# A minibinder for a GIY-YIG catalytic domain-containing protein

The target is a GIY-YIG catalytic domain-containing protein from Alphaproteobacteria.

Target sequence: MLARQPKREDLQKAIKVARRDRAERLLTREISWSPDGTVELVLTREFMVPDDAGVYLIHDLRGILYVGQSRKLRQRFAQHDRLRRNRLLHLAMSRPVGIMRFSWRLVADEEERSAFERELVATLQPVCNRQLLDTPLT

Starting binder: MSKEEKEEAKELKEEIEEKEEALEIFKKRREKAEKNGASKEEYEFDEKYEKKIYRWLEENQKLLKLLIENQ

This is the structural model for those sequences.
């Protein structure tokens, strides 16, 4: 199927979306909010991650690969090899495209955290969240 | 272009460049796979993301042209 020429209406929509999301970087164009922090997914960055409750995103140049949540984000970050239990995430982590990063949003309340995680999975449809064995590590 | 449109064009250019970098990585990966082989699972996973990136680029390169041309 050949791509159609963008119309003026498409341009106006795109400009409006960009203006609303301008404060956010390239990563956040898909999520419409700024994460509370982002670090490279390597153990030397562990102490830059707060050990608080939150929702996290794993991403590289492909975009957002996986959404998860934890009561202890730093612990989850430090034990990120355990995420390879998810077969698709294992494939993504074994063959990164560019630098792989870990971004988070602090969400202390358990019910809000679970709801936010579900909303992000439903909205973003990350490929690595589609596997049946894809359960968050606690 | 307005200041807002110039900033949006700059951000879109950066994102396009990142996606083009991703495609170059996939190209090099395919060249290695032709020499060394790759599992069916790895090939299918890479193809899903490569296809998404091509579709994204097609739409957003046109959008960038429109932003530039509406100066």
């Amino acid at each position: 199927m050949l791509a159609r020429q963008p119309k003026r209406e498409d341009l106006q929509k795109a400009i409006k979306v960009a203006r609303r999301d301008r404060a956010e970087r390239l990563l956040t164009r898909e999520i419409s909010w700024s994460p509370d922090g982002t670090v490279e997914l390597v153990l030397t960055r562990e102490f830059m991650v707060p050990d608080d409750a939150g929702v996290y995103l794993i991403h590289d140049l492909r975009g957002i690969l996986y959404v998860g949540q934890s009561r202890k984000l730093r612990q989850r970050f430090a034990q990120h090899d355990r995420l390879r239990r998810n077969r698709l995430l294992h494939l993504a982590m074994s063959r990164p495209v560019g630098i792989m990063r870990f971004s988070w949003r602090l969400v202390a309340d358990e019910e809000e955290r679970s709801a936010f995680e579900r909303e992000l999975v439903a909205t973003l449809q990350p490929v690595c969240n589609r596997q049946l064995l894809d359960t968050p590590l606690t | 272009m307005s200041k807002e449109e110039k900033e949006e064009a700059k951000e879109l250019k950066e994102e396009i460049e990142e996606k083009e970098e991703a495609l170059e990585i996939f190209k090099k990966r395919r060249e290695k796979a032709e020499k060394n082989g790759a599992s069916k699972e790895e090939y299918e996973f890479d193809e899903k993301y490569e296809k998404k990136i091509y579709r994204w680029l097609e739409e957003n390169q046109k959008l960038l042209k429109l932003l530039i041309e509406n100066q």

All structures and binding changes described here are computational predictions, not experimental observations.

## Along the binder's second helix

The first candidate changes the binder's glutamate 59 to glutamine, and the predicted verdict is improved binding. Neither side chain touches the target steadily, and the binder's Leu66 loses its packing against the target's Pro6 and Leu11, so the contacts do not explain the gain. Gln59 is carried forward.

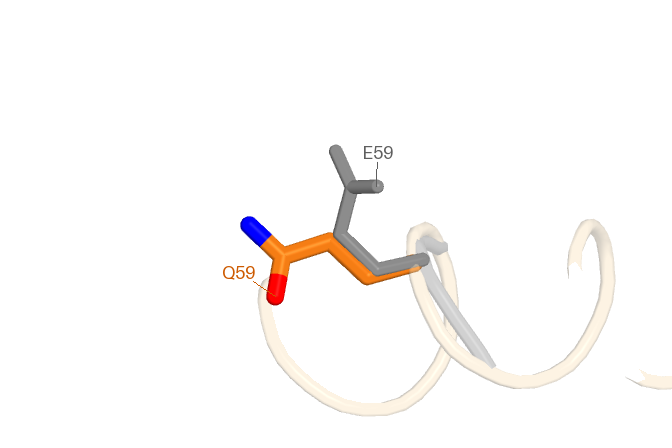
Glutamate 59 to glutamine, with no target residue near enough to draw; close-ups show the old side chain in gray, the new in orange and target residues in blue. Only one of the repeated predictions is pictured each time, with dashes for its possible hydrogen bonds; the text counts only contacts that most of the models share.

Once glutamate 42 is changed to aspartate, binding is expected to fall far below that of the best design so far. Glu42 rests against the target's Arg95, whereas the variant cannot be placed reliably on the target. Aspartate keeps the negative charge but is one carbon shorter, which suggests that reach matters here.

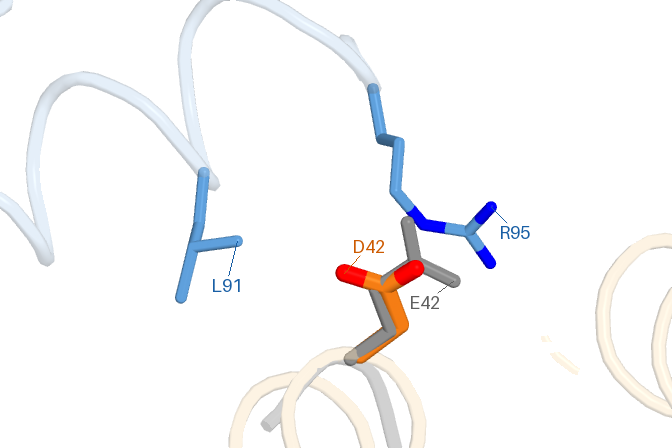
Glutamate 42 to aspartate, superimposed beside the target's Leu91 and Arg95.

Substituting glutamate 42 to threonine also greatly underperforms the best design so far in the predictions, again leaving no dependable bound arrangement. Threonine is short, uncharged and branched near the backbone. Both replacements give up length, probably the feature that lets Glu42 lie against the target's Arg95, so the glutamate stays.

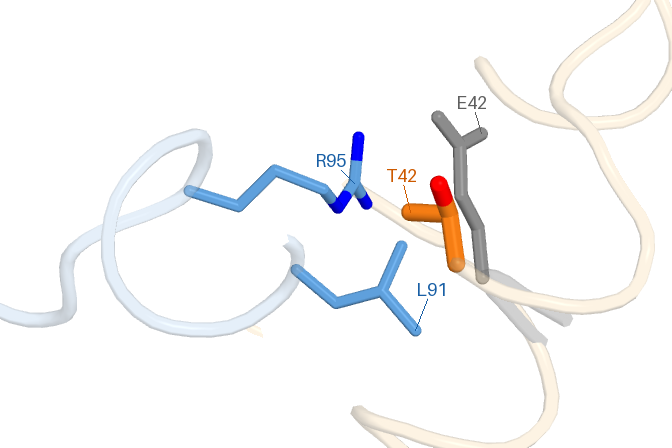
Glutamate 42 to threonine, superimposed beside the target's Leu91 and Arg95.

## Around the target's Arg95 and Arg87

In the arginine 29 to aspartate mutant, predicted binding is sharply diminished. The binder's Arg29, on its first helix, sits close to the target's Arg95, so reversing its charge might seem attractive. However, it also lies against that residue and hydrogen-bonds to the backbone of the target's Arg95 and Pro96. Aspartate cannot donate such bonds, which may be why its complex is uncertain. Arg29 is retained.

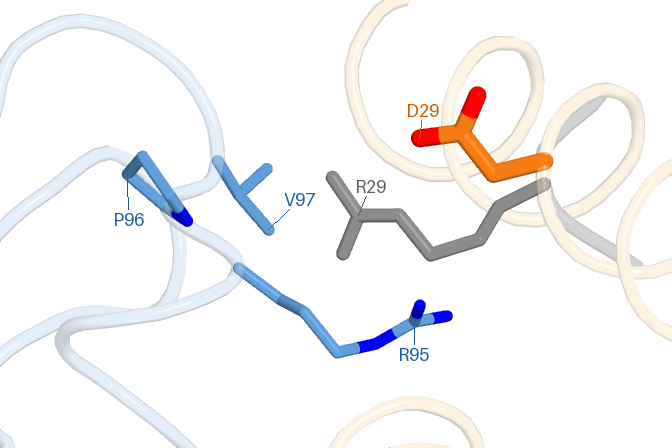
Arginine 29 to aspartate, superimposed near the target's Arg95, Pro96 and Val97.

The next candidate, glutamate 41 to leucine, is predicted to bind the target much worse and is dropped. From the second helix, Glu41 forms a salt bridge with the target's Arg87 and packs against both Arg87 and Leu91. With leucine, no convincing complex emerges. A greasy side chain could suit the target's Leu91, but it apparently cannot replace the charge pairing.

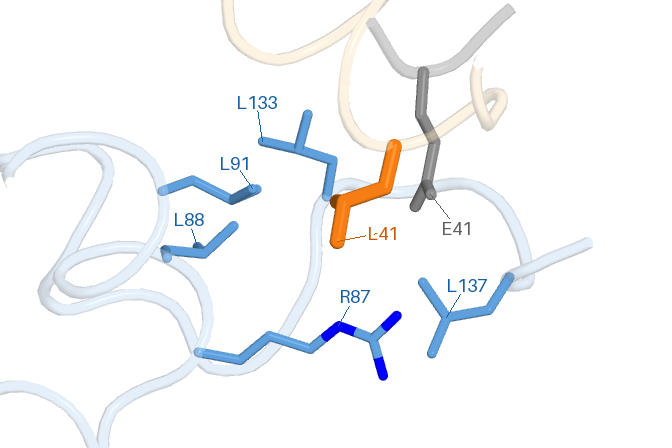
Glutamate 41 to leucine, with the target's Arg87, Leu88, Leu91, Leu133 and Leu137.

Changing alanine 33 to aspartate appears beneficial to predicted binding. Ala33, on the first helix, has no lasting contact with the target, while Asp33 forms a salt bridge with the target's Arg95. The likely advantage is an added partner for that arginine, supplied from a previously unused position. Asp33 joins Gln59 in the best design so far.

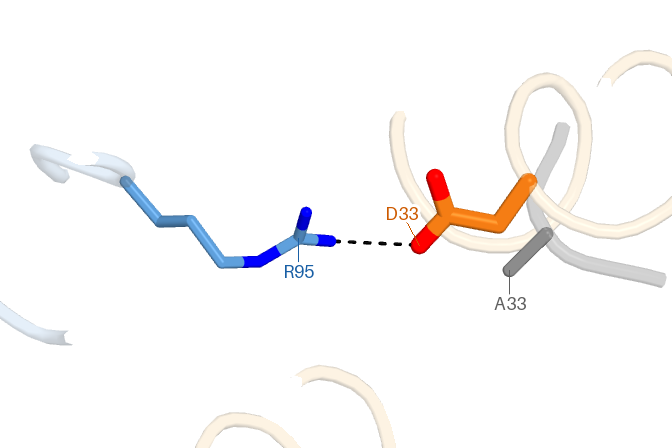
Alanine 33 to aspartate, with the target's Arg95.

## Side chains across both helices

For glutamate 15 to leucine, on the first helix, the computed verdict is steady binding. Glu15 touches the target's Leu26 and forms a salt bridge with the target's Arg29; Leu15 packs against both. The binder shifts, its Tyr49 gains a hydrogen bond to the backbone of the target's Val127, and its Lys48 no longer sits near the target's like-charged Arg130. These gains may offset the lost bridge. Glu15 stays.

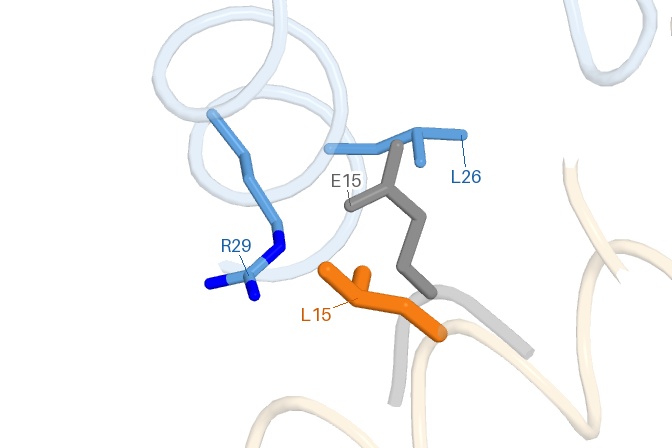
Glutamate 15 to leucine, with the target's Leu26 and Arg29.

With aspartate 33 changed to leucine, binding is expected to decrease greatly relative to the best design so far. Leucine cannot form the salt bridge to the target's Arg95, and the binder's placement becomes unreliable. Alanine lacked that bridge too, yet gave a defined complex, so leucine's nonpolar bulk is probably an additional problem. Asp33 is kept.

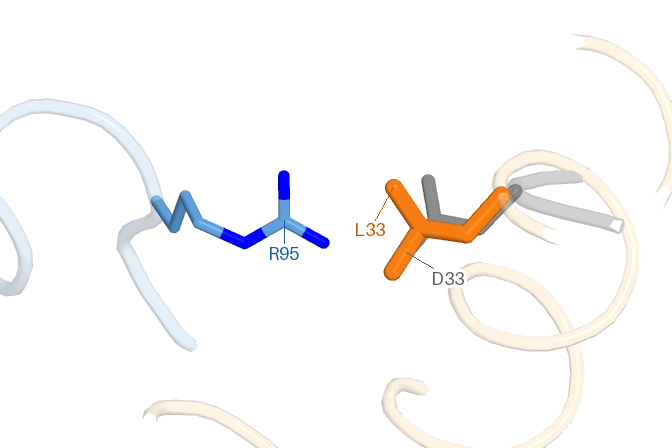
Aspartate 33 to leucine, superimposed beside the target's Arg95.

Substituting tyrosine 49 to histidine roughly matches the best design so far in predicted binding. Both rings reach from the second helix to the target's Arg62, Leu65 and Val127, although with histidine the binder moves and its Phe45 loses touch with the target's Cys128. A smaller, more polar ring seems adequate here, but offers no reason to replace Tyr49.

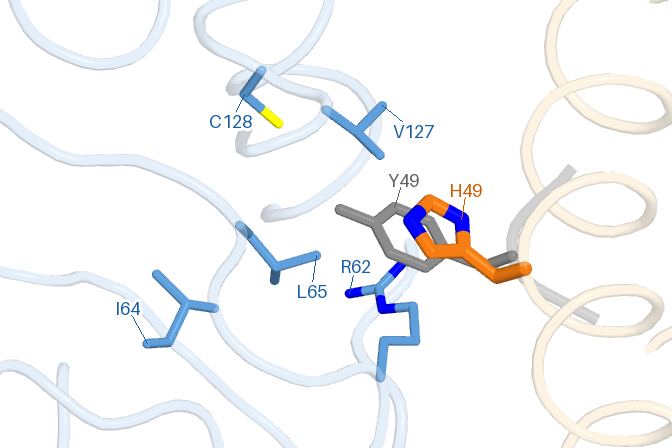
Tyrosine 49 to histidine, with target residues including Arg62, Leu65 and Val127.

In the glutamate 18 to valine mutant, modelled binding is preserved. On the first helix, Glu18 leans on the target's Leu26 and Leu61. Valine keeps both contacts and adds the target's Arg22 as the binder repositions. This suggests that the position contributes through its carbon atoms more than its charge. Without a clear gain, Glu18 remains.

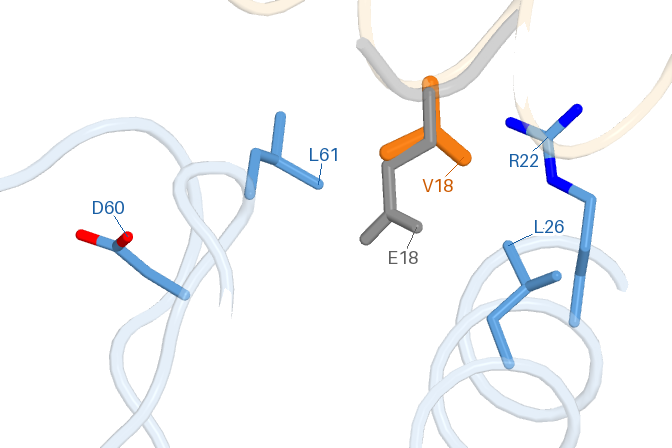
Glutamate 18 to valine, with the target's Arg22, Leu26, Asp60 and Leu61.

The glutamate 41 to lysine candidate is predicted to bind far worse and is set aside. The salt bridge with the target's Arg87 gives way to two neighboring positive charges, and packing against the target's Leu91 disappears. Taken with the leucine result, this points to a preference for negative charge at binder position 41.

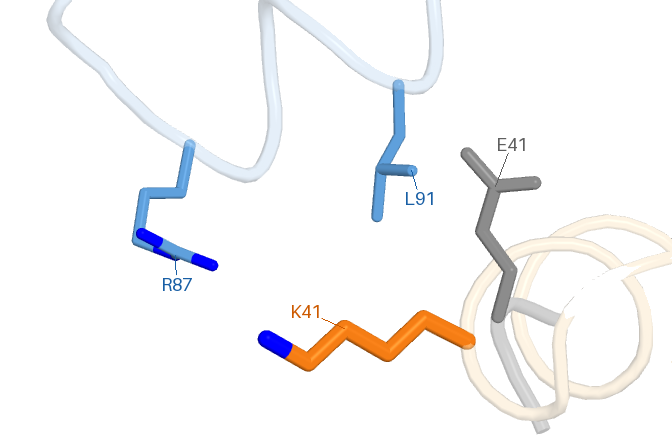
Glutamate 41 to lysine, with the target's Arg87 and Leu91.

## Along the binder's first helix

Changing alanine 22 to valine appears strongly detrimental to predicted binding. Both residues touch the target's Leu61, but with valine the binder shifts. Its Lys19 loses a hydrogen bond to the backbone of that leucine, while its Tyr49 gains one to the backbone of the target's Val127. That exchange hardly explains so large a loss; the branched side chain may simply be too bulky for the spot. Ala22 is retained.

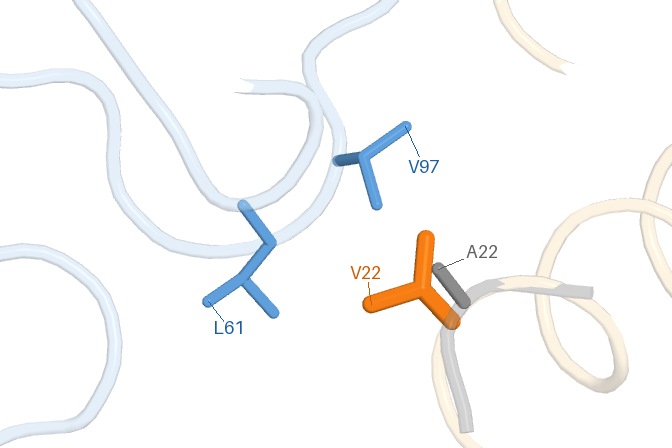
Alanine 22 to valine, superimposed near the target's Leu61 and Val97.

The predicted verdict on glutamate 11 to alanine is little change. The salt bridge to the target's Arg29 goes, and the repositioned binder sets Ala11 against the target's Ala18 and Arg25. The binder's Glu4 now pairs with the target's Arg19, while its Glu8 and Leu63 meet the target's Ala18 and Leu11, respectively. These new contacts plausibly compensate, and the substitution is not adopted.

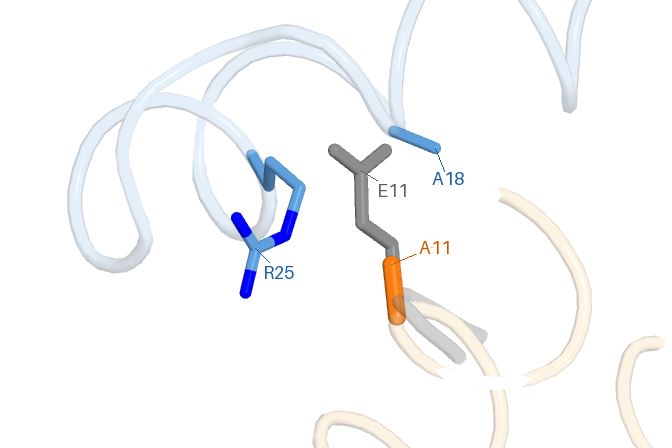
Glutamate 11 to alanine, superimposed near the target's Ala18 and Arg25.

When glutamate 21 is changed to proline, binding is expected to stay level with the best design so far. Glu21 touches the target's Leu61, but proline has no steady partner. Elsewhere, the binder's Leu66 gains contact with the target's Pro6, its Phe45 leaves the target's Cys128, and its Lys48 leaves the target's Val127 and Arg130. Proline usually strains a helix, so this tolerance deserves caution. Glu21 stays.

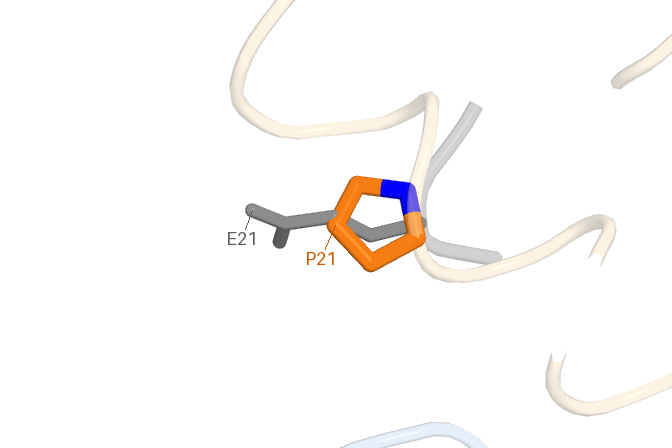
Glutamate 21 to proline, superimposed, with no target residue near enough to draw.

Substituting glutamate 14 to arginine about equals the best design so far in computed binding. Glu14 forms a salt bridge with the target's Arg25, whereas Arg14 makes no persistent contact. The bridge seems to contribute little, and the flexible arginine may avoid repulsion by turning away. The glutamate is kept.

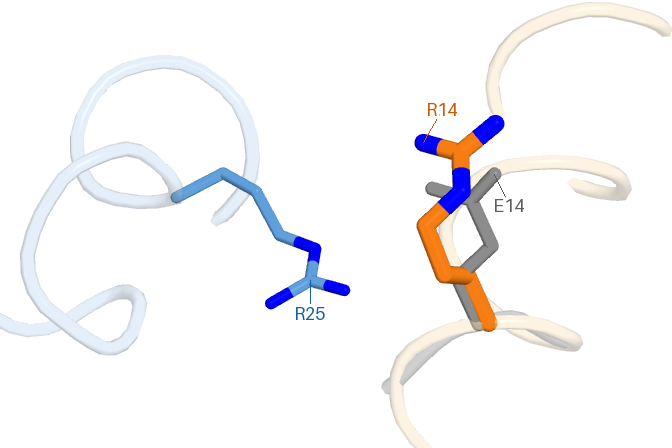
Glutamate 14 to arginine, superimposed near the target's Arg25.

In the lysine 19 to asparagine mutant, predicted binding is enhanced. Lys19 hydrogen-bonds to the backbone of the target's Leu61, while Asn19 only grazes the target's Arg25. The binder's Trp56 now packs against the target's Arg25 and Arg62, although its Phe45 and Lys48 lose contact with the target's Cys128 and Val127, respectively. Removing a long, positive side chain near these arginines may ease repulsion and make room for the tryptophan. Asn19 is carried forward.

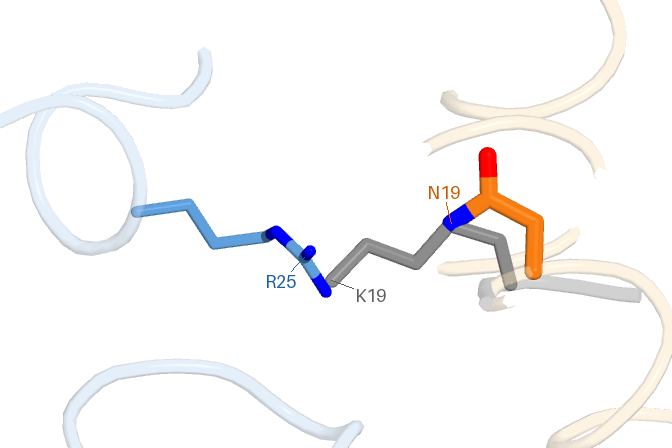
Lysine 19 to asparagine, superimposed near the target's Arg25.

The glutamate 8 to lysine candidate is predicted to bind about as well as the best design so far. Glu8 only brushes the target's Ile15 and Arg19, whereas Lys8 packs against Ile15. As the binder shifts, its Glu41 and Leu66 gain packing against the target's Arg87 and Pro6, respectively. Its Glu5 and Glu11 lose salt bridges to the target's Arg8 and Arg29, and its Leu63 leaves Ile15. The changes seem to cancel, and Glu8 remains.

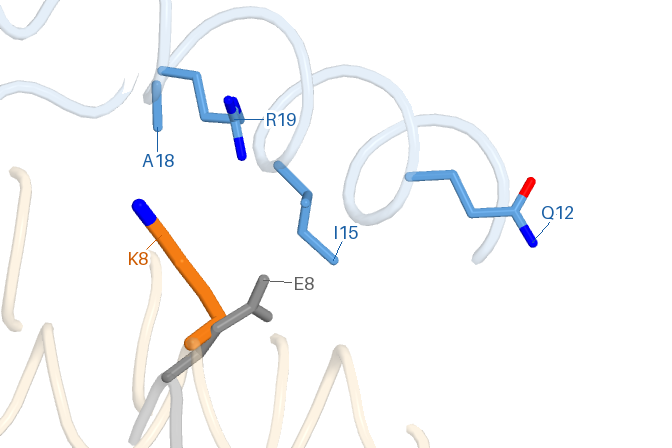
Glutamate 8 to lysine, with the target's Gln12, Ile15, Ala18 and Arg19.

## The whole interface

The best design overall carries glutamate 59 to glutamine, alanine 33 to aspartate and lysine 19 to asparagine. It is predicted to bind far better than the starting binder, with a confidently modelled interface.

Final binder: MSKEEKEEAKELKEEIEENEEALEIFKKRREKDEKNGASKEEYEFDEKYEKKIYRWLEQNQKLLKLLIENQ

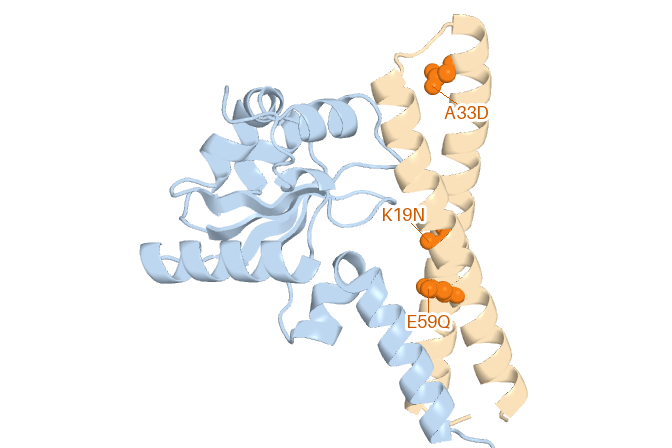
The final complex, with the target in pale blue, the binder in pale orange and the side chains that differ from the start as orange spheres.

The predictions favor a binder that surrounds the target's Arg95. Binder residues Asp33, Glu42 and Asp46 form salt bridges with it, while the binder's Arg29 hydrogen-bonds to the backbone there. Glutamate is also preferred at binder position 41, near the target's Arg87, although in the final model it only packs against the target's Leu91.

Nonpolar and aromatic side chains carry much of the remaining interface. The binder's small Ala22 meets the target's Leu61, its Ile25 and Phe26 meet Val97, and its Phe45 covers Leu88, Leu91 and Ala92. A ring at binder position 49 spans the target's Arg62, Leu65 and Val127. The binder's Trp56 lies among the target's Arg22, Arg25 and Arg62, with neutral asparagine favored over lysine at position 19. Of these, positions 25, 26, 45 and 56 are never varied, so their roles rest on contacts alone.

Binder positions 8, 11, 14, 15, 18 and 21 each tolerate the one substitution tried. The predictions argue against shortening Glu42, removing or reversing the charge of Glu41, replacing the binder's Arg29 with aspartate, or putting a larger hydrophobic side chain at position 22 or 33.